# A nanobody against a helix-turn-helix protein from Marivirga tractuosa

The target, a helix-turn-helix domain protein: MLGQFYLSIVEELLKEYFADVLKEVRLEKGLTQQKLCDLANMERVVLSRIERKISFPSIPTLFRLCVVLGIKPSEIVKKVESRQNKA

The starting nanobody, numbered sequentially along its chain: QVQLQESGGGLVMTGGSLRLSCAVSGRISSIIIMAWFRQAPGKEREFVSGMMWSKDLSYSADSVKDRFTISRDKTKNTVYLQMNSLKPEDTAVYYCAADVILLNEKGLSPEGFDYWGQGTQVTVSS

Predicted structure:
């Protein structure tokens, strides 16, 4: 279906942009993946898959990461939106 | 900016094949979707086939999905439309188009594509 094709494109690009934004924010805070996961009480493989663009975090996972990173989930979404406009 | 140039159109008999090419230049890294549209006389421009530039994710309209295949060669910066089993109703001007905006509200309608080639005529005779 044409609509399903478009949504598949959106999903792939969101995984890409979200991974890039999350990694940038993590590095700006000076955190390794392991340290971020320790602080967020989550498995490193989960964060690794997100940053490798394999999976997309659930809303609860996003909020948990944002608490540790000291940033609002809305700011992460804003950064993701900004990346699509820079193409 | 992105520049698109189609080639490969022509006259062909029913049942025949053609391969259209679309040479892509400019800010190629900004391209999200490449697509082929067509416009028959007296009709509106319609989506034919499209694909992501970065990945092998593609879709062709139901009317052509068993006969037309979109592909691209990233080393030649070229998009192709292989058209097989052509019918008179495939007669149209075929356009190559590029979309560089994620989540534009126009989707895959012609209005959602930012850059267009000038078109190439395909005529299928009986």
């Amino acid at each position: 279906m044409l609509g399903q094709f478009y949504l598949s494109i959106v999903e792939e690009l969101l995984k890409e942009y979200f991974a890039d934004v999350l990694k940038e924010v993590r590095l700006e805070k000076g955190l390794t993946q392991q340290k971020l996961c320790d602080l967020a009480n989550m498995e490193r493989v989960v964060l690794s898959r997100i940053e490798r663009k394999i999976s997309f975090p659930s809303i609860p996972t996003l909020f948990r990461l944002c608490v540790v990173l000291g940033i609002k989930p809305s700011e992460i979404v804003k950064k993701v939106e900004s990346r699509q406009n820079k193409a | 900016q992105v520049q698109l140039q189609e080639s490969g159109g022509g006259l062909v008999m029913t049942g025949g094949s053609l391969r259209l090419s679309c040479a892509v230049s400019g800010r190629i890294s900004s391209i999200i979707i490449m697509a082929w549209f067509r416009q028959a006389p007296g009709k509106e421009r319609e989506f034919v086939s499209g694909m992501m530039w970065s990945k092998d994710l593609s879709y062709s309209a139901d009317s052509v999905k068993d006969r037309f295949t979109i592909s691209r060669d990233k080393t030649k910066n070229t998009v192709y439309l292989q058209m097989n089993s052509l019918k008179p109703e495939d007669t149209a001007v075929y356009y190559c188009a590029a979309d560089v905006i994620l989540l534009n509200e126009k989707g895959l309608s012609p209005e959602g594509f930012d850059y267009w080639g000038q078109g190439t005529q395909v005529t299928v005779s009986s």

All structures and outcomes here are computed predictions, not measurements.

## Round 1: Ser58Met and Tyr59Pro

The Ser58Met, Tyr59Pro variant, changed in CDR2, is predicted to be a weaker binder than the starting design. Neither docks convincingly, so contacts cannot explain the difference. The starting design remains the running best.

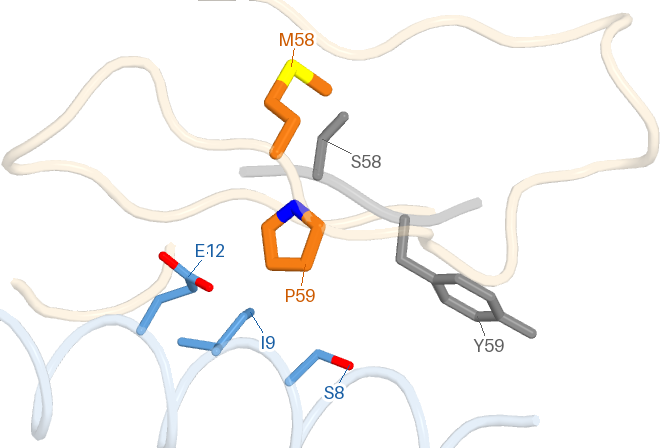
Ser58Met and Tyr59Pro near target Ser8, Ile9 and Glu12, with old side chains gray (overlaid on the new pose), new ones orange and target residues blue. In every panel, a dashed line is a polar contact in that particular model; the text goes by what most predictions agree on, which may be fewer bonds.

## Round 2: Ile33Asn and Leu103Ser

Ile33Asn in CDR1 and Leu103Ser in CDR3 make the nanobody bind worse in the model. Both trade a hydrophobic side chain for a polar one, but without a reliable pose I cannot say what is lost.

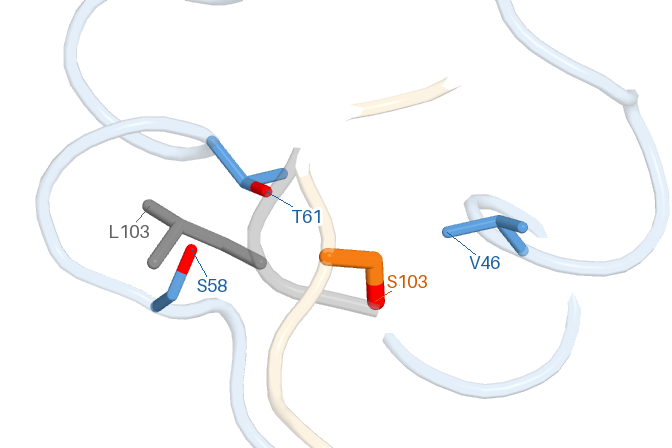
Leu103Ser near target Val46, Ser58 and Thr61, with the old binder overlaid on the new pose.

## Round 3: Ile32Ala and Met52Lys

After Ile32Ala in CDR1 and Met52Lys in CDR2, predicted affinity falls below that of the running best. One shortens a nonpolar side chain and the other introduces a charge; the docking is too uncertain to blame either.

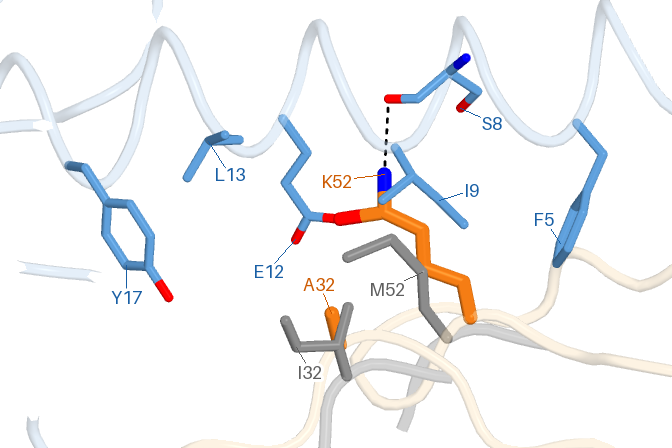
Ile32Ala and Met52Lys with target Phe5, Ile9, Glu12 and Leu13.

## Round 4: Leu102Ile and Asn104Leu

What Leu102Ile and Asn104Leu produce is essentially unaltered predicted binding. Reshaping one CDR3 side chain and making another hydrophobic still gives no settled pose, and the pair is not kept.

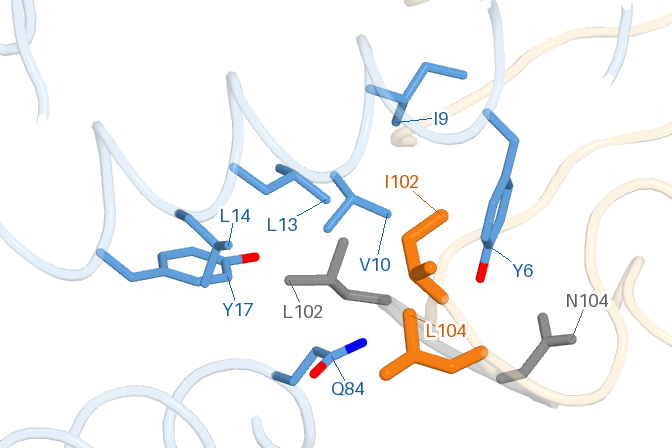
Leu102Ile and Asn104Leu with target Tyr6, Val10, Leu13 and Leu14.

## Round 5: Gly50Leu and Leu57Thr

Computed affinity after Gly50Leu and Leu57Thr is reduced. CDR2 gains bulk at one position and loses it at another, with no trustworthy contacts to interpret.

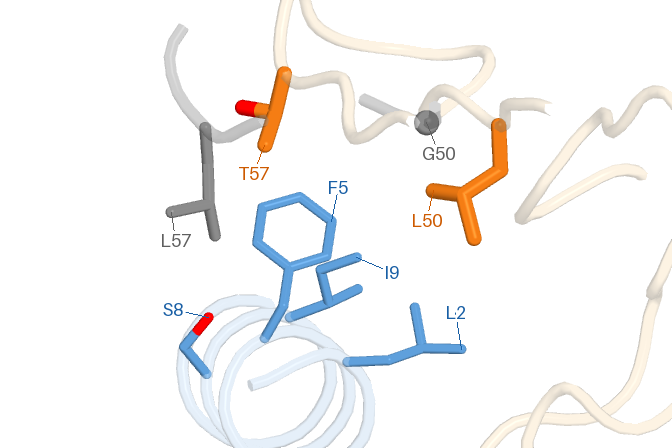
Gly50Leu and Leu57Thr with target Leu2, Phe5, Ser8 and Ile9.

## Round 6: Ile32Phe and Leu102Ala

Set against the running best, the Ile32Phe, Leu102Ala variant is a weaker predicted binder. CDR1 acquires a ring and CDR3 loses most of a leucine, but the placement remains uncertain. We stay with the starting design.

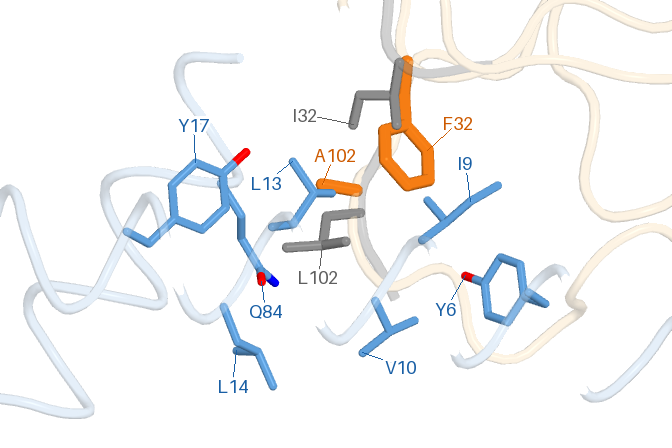
Ile32Phe and Leu102Ala with target Tyr6, Ile9, Val10 and Leu13.

## Round 7: Leu57Arg and Leu102Trp

Leu57Arg and Leu102Trp make the nanobody bind better in the model, and a credible pose appears. In CDR2, Arg57 forms a salt bridge with target Glu12 and a hydrogen bond to Ser8. In CDR3, Trp102 lies against the target's Val10, Leu13, Leu14, Tyr17 and Val80. It also hydrogen-bonds to the backbone of target Arg83, while its own backbone bonds to Tyr6.

Both make chemical sense: arginine complements an acidic spot, and the broad indole covers a hydrophobic patch while offering an NH donor. I cannot divide the credit, and both enter the new running best.

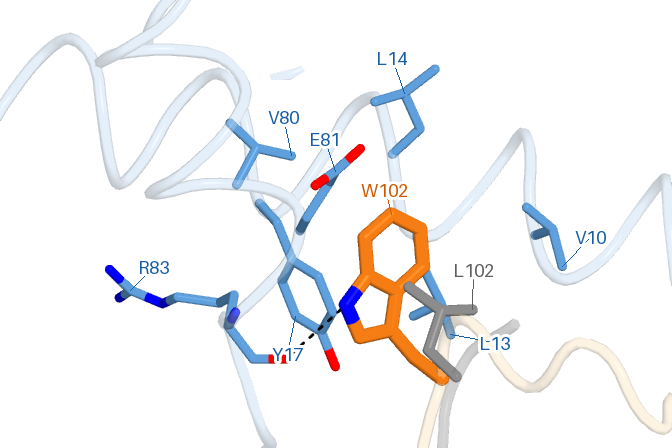
Leu102Trp with target Val10, Leu13, Leu14, Tyr17, Val80 and Arg83.

## Round 8: Ser30Asn and Ile32Phe

After Ser30Asn and Ile32Phe in CDR1, the model shows a loss in affinity. Asn30, like the serine, only grazes the target's C-terminal end. Phe32 keeps the isoleucine's contact with target Leu13 and adds Tyr6 and Ile9. Binder Met52 also reaches Leu13, but binder Ile33 loses its packing against Ile9, so the ring may be displacing a useful neighbour. Neither mutation is kept.

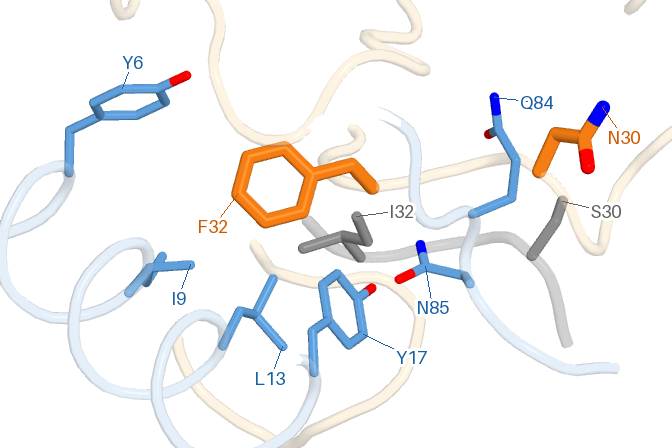
Ser30Asn and Ile32Phe with target Tyr6, Ile9, Leu13, Gln84 and Asn85.

## Round 9: Tyr59Gln and Trp102Tyr

Tyr59Gln and Trp102Tyr produce weaker predicted binding, and the pose becomes unreliable. Binder Tyr59 had rested on target Met1, Leu2 and Phe5, hydrogen-bonding to the backbone of the first two, while Trp102 covered the patch around Leu13. A polar amide and a smaller ring may cover these surfaces less well, though either could be responsible.

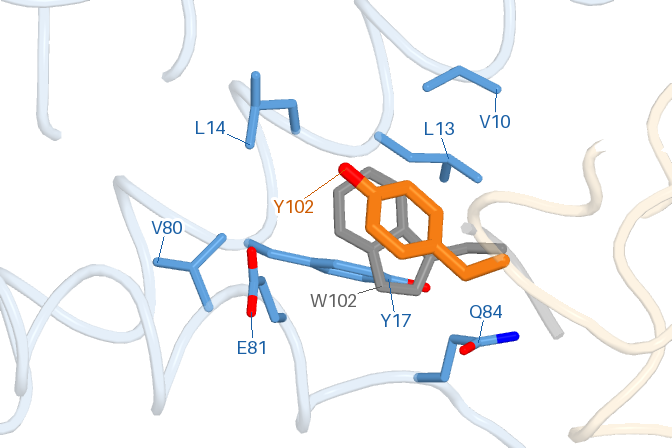
Trp102Tyr with target Val10, Leu13, Leu14, Tyr17 and Val80.

## Round 10: Arg27Gln and Tyr59Lys

Predicted affinity after Arg27Gln and Tyr59Lys is about unchanged. Arg27 in CDR1 only brushed target Ala87, and the glutamine makes no consistent contact. Lys59 gives up the tyrosine's hydrogen bonds yet still lies against target Met1, Leu2 and Phe5, presumably through its aliphatic stem. That suggests packing matters more here than those bonds. The running best stands.

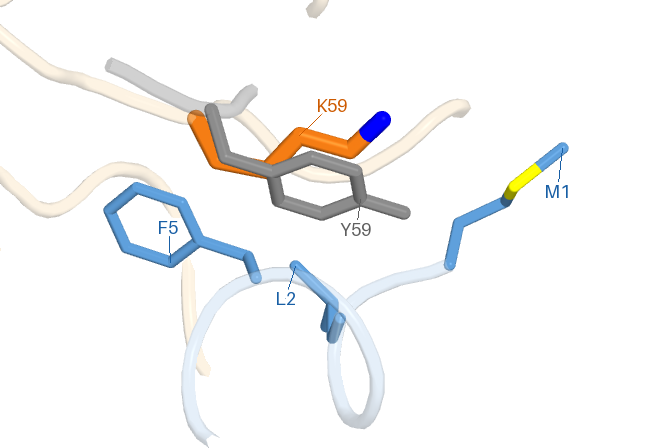
Tyr59Lys with target Met1, Leu2 and Phe5.

## Round 11: Ile33Asp and Asn104Tyr

The Ile33Asp, Asn104Tyr variant is predicted to be a far weaker binder than the running best, and it no longer docks convincingly. Ile33 had packed against target Tyr6 and Ile9, where a carboxylate would probably be costly to bury. Asn104 bonded to target Tyr6 through its backbone, an arrangement a bulky ring could also disturb.

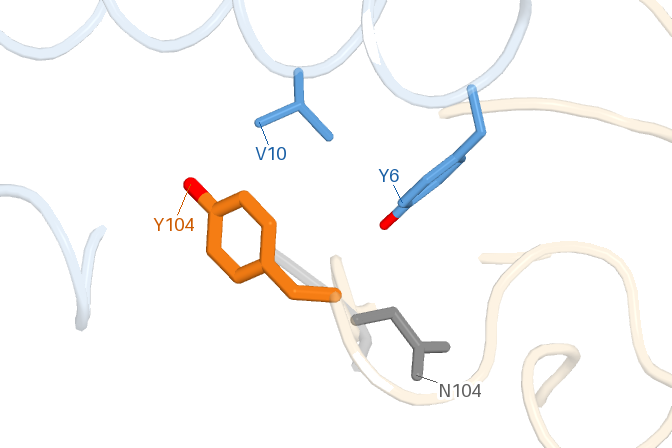
Asn104Tyr near target Tyr6 and Val10, with the variant overlaid on the earlier design's pose.

## Round 12: Gly50Glu and Arg57Tyr

Gly50Glu and Arg57Tyr make the nanobody bind far worse in the model, with no dependable pose. Gly50 just touched target Phe5, so glutamate would bring bulk and charge beside a hydrophobic ring. Tyr57 cannot reproduce the arginine's salt bridge to target Glu12. Either could account for the loss.

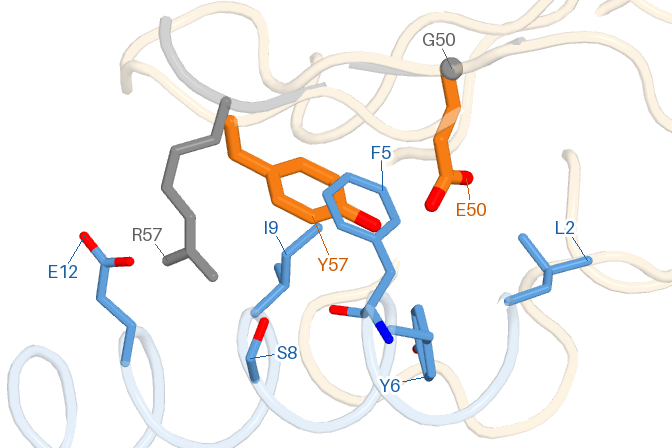
Gly50Glu and Arg57Tyr near target Phe5, Ser8 and Glu12, with the variant overlaid on the earlier design's pose.

## Round 13: Met51Ser and Ser54Arg

After Met51Ser and Ser54Arg in CDR2, the model shows a gain in affinity. Position 51 only skims target Phe5 with either side chain. Ser54 had no lasting contact, whereas Arg54 reaches target Glu16 for a salt bridge and hydrogen-bonds to Asn85. Binder Arg57 also settles against Phe5. The added charge pair is my likeliest explanation, though it is not tested alone. Both mutations join the running best.

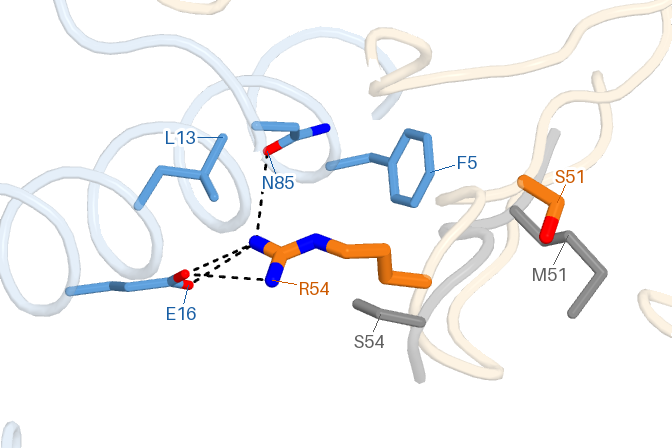
Met51Ser and Ser54Arg with target Phe5, Leu13, Glu16 and Asn85.

## Round 14: Ile31Lys and Ser58Asn

What Ile31Lys and Ser58Asn produce is weaker predicted binding. Position 58 stays at the fringe of target Phe5. In CDR1, Lys31 lacks the backbone hydrogen bond that Ile31 made to target Asn85, and binder Ser29 comes away from Ala87. The loop may be losing its hold on the target's tail, and the pair is dropped.

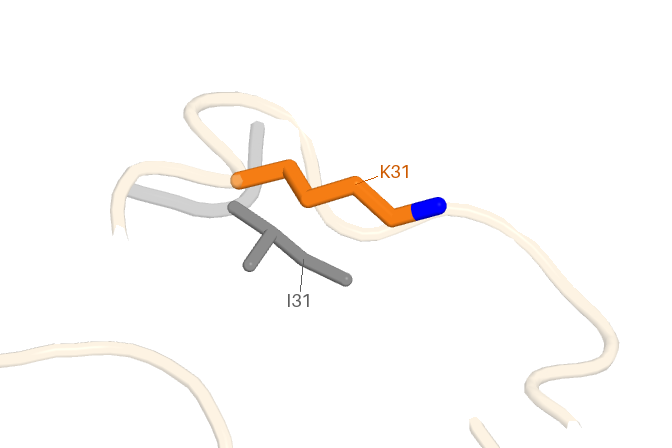
Ile31Lys, with the old binder overlaid on the new pose and no target residue close enough to draw.

## Round 15: Tyr59Val and Asp99Lys

Computed affinity after Tyr59Val and Asp99Lys is improved. Val59 keeps the packing on target Met1, Leu2 and Phe5 without the tyrosine's hydrogen bond. In CDR3, Asp99 hardly reached target Tyr6, while the longer Lys99 lies against it, plausibly a better partner for an aromatic ring.

The surroundings adjust too. Binder Ile33 gains contact with target Phe5 as Arg57 leaves it and bonds to Ser8. Trp102 exchanges its bond to the target's Arg83 backbone for one to Val80, and binder Leu103 loses contact with Glu81. This variant becomes the running best.

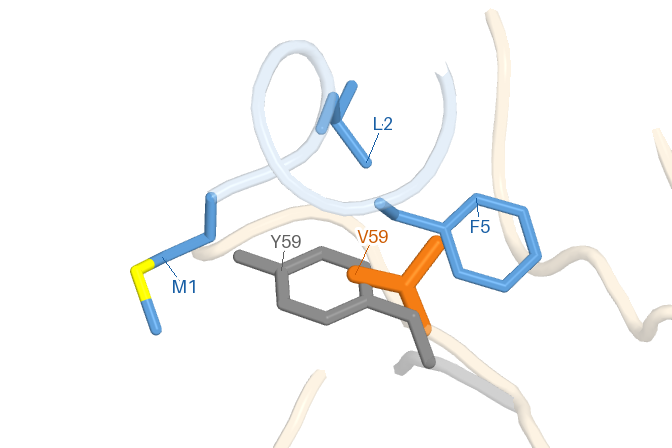
Tyr59Val with target Met1, Leu2 and Phe5.

## Round 16: Ser58Thr and Val59Tyr

The Ser58Thr, Val59Tyr variant is predicted to bind about as well as the running best. Thr58 is as marginal to target Phe5 as the serine was. Tyr59 covers the same three target residues as valine and regains its bond to the Leu2 backbone, while binder Ile33 loses Phe5. This hints that Lys99 supplied the previous gain, although Thr58 clouds the comparison. Ser58 and Val59 stay.

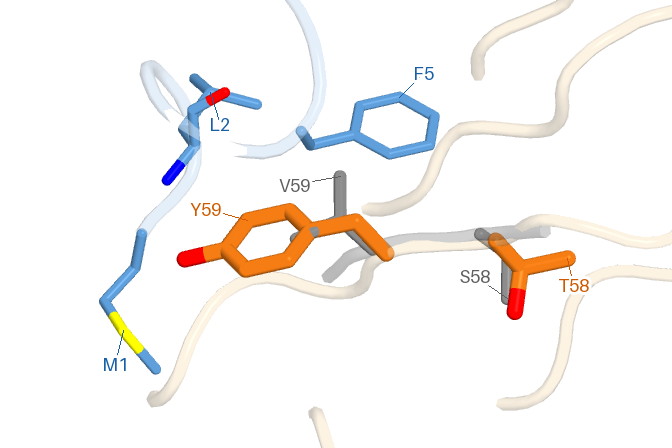
Ser58Thr and Val59Tyr with target Met1, Leu2 and Phe5.

## Round 17: Arg54Ser and Trp102Leu

Arg54Ser and Trp102Leu make the nanobody bind far worse in the model. Ser54 forfeits the salt bridge to target Glu16. Leu102 still touches target Val10 and Leu13, but loses Leu14, Tyr17, Val80 and the hydrogen bonds to the Val80 and Glu81 backbone. Binder Ile33 also leaves Phe5. Binder Leu103 picks up Leu14, and both leucines bond through their backbones to target Gln84, apparently without making up the loss. Both reversions remove substantial contacts, so neither takes sole blame.

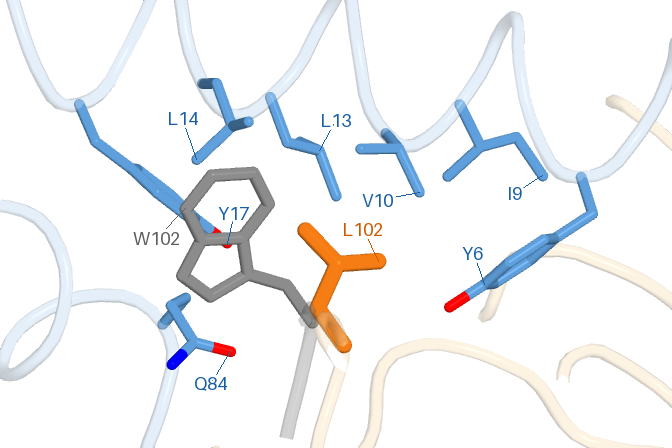
Trp102Leu with target Val10, Leu13, Leu14, Tyr17 and Gln84.

## The final design and what the target wants

The overall best comes from round 15 and carries Met51Ser, Ser54Arg, Leu57Arg, Tyr59Val, Asp99Lys and Leu102Trp. It is predicted to bind far better than the start, with a moderately confident interface.

Final sequence: QVQLQESGGGLVMTGGSLRLSCAVSGRISSIIIMAWFRQAPGKEREFVSGSMWRKDRSVSADSVKDRFTISRDKTKNTVYLQMNSLKPEDTAVYYCAAKVIWLNEKGLSPEGFDYWGQGTQVTVSS

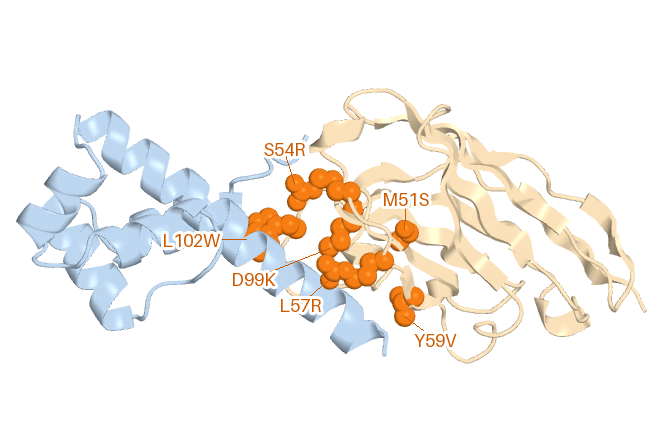
The final complex, with the target pale blue, the binder pale orange and side chains that differ from the start as orange spheres.

The predictions favor covering the hydrophobic face of the target's N-terminal helix. Binder position 102 suits tryptophan, which spans target Val10, Leu13, Leu14 and Tyr17 and reaches Val80. Nonpolar support comes from binder Ile32, Ile33, Met52, Leu103, Leu108 and framework Phe47, and Lys99 lies against target Tyr6. Position 59 appears to need packing against target Met1, Leu2 and Phe5, which valine, tyrosine and lysine all provide.

They also favor positive charge in CDR2 facing the helix's glutamates: binder Arg54 pairs with target Glu16, and Lys55 and Arg57 with Glu12.

Since every mutation was tested with a partner, the warnings are provisional. The predictions argue against smaller replacements for Trp102, losing either CDR2 arginine, polar or acidic residues at binder position 33, and extra bulk at 32 or 50.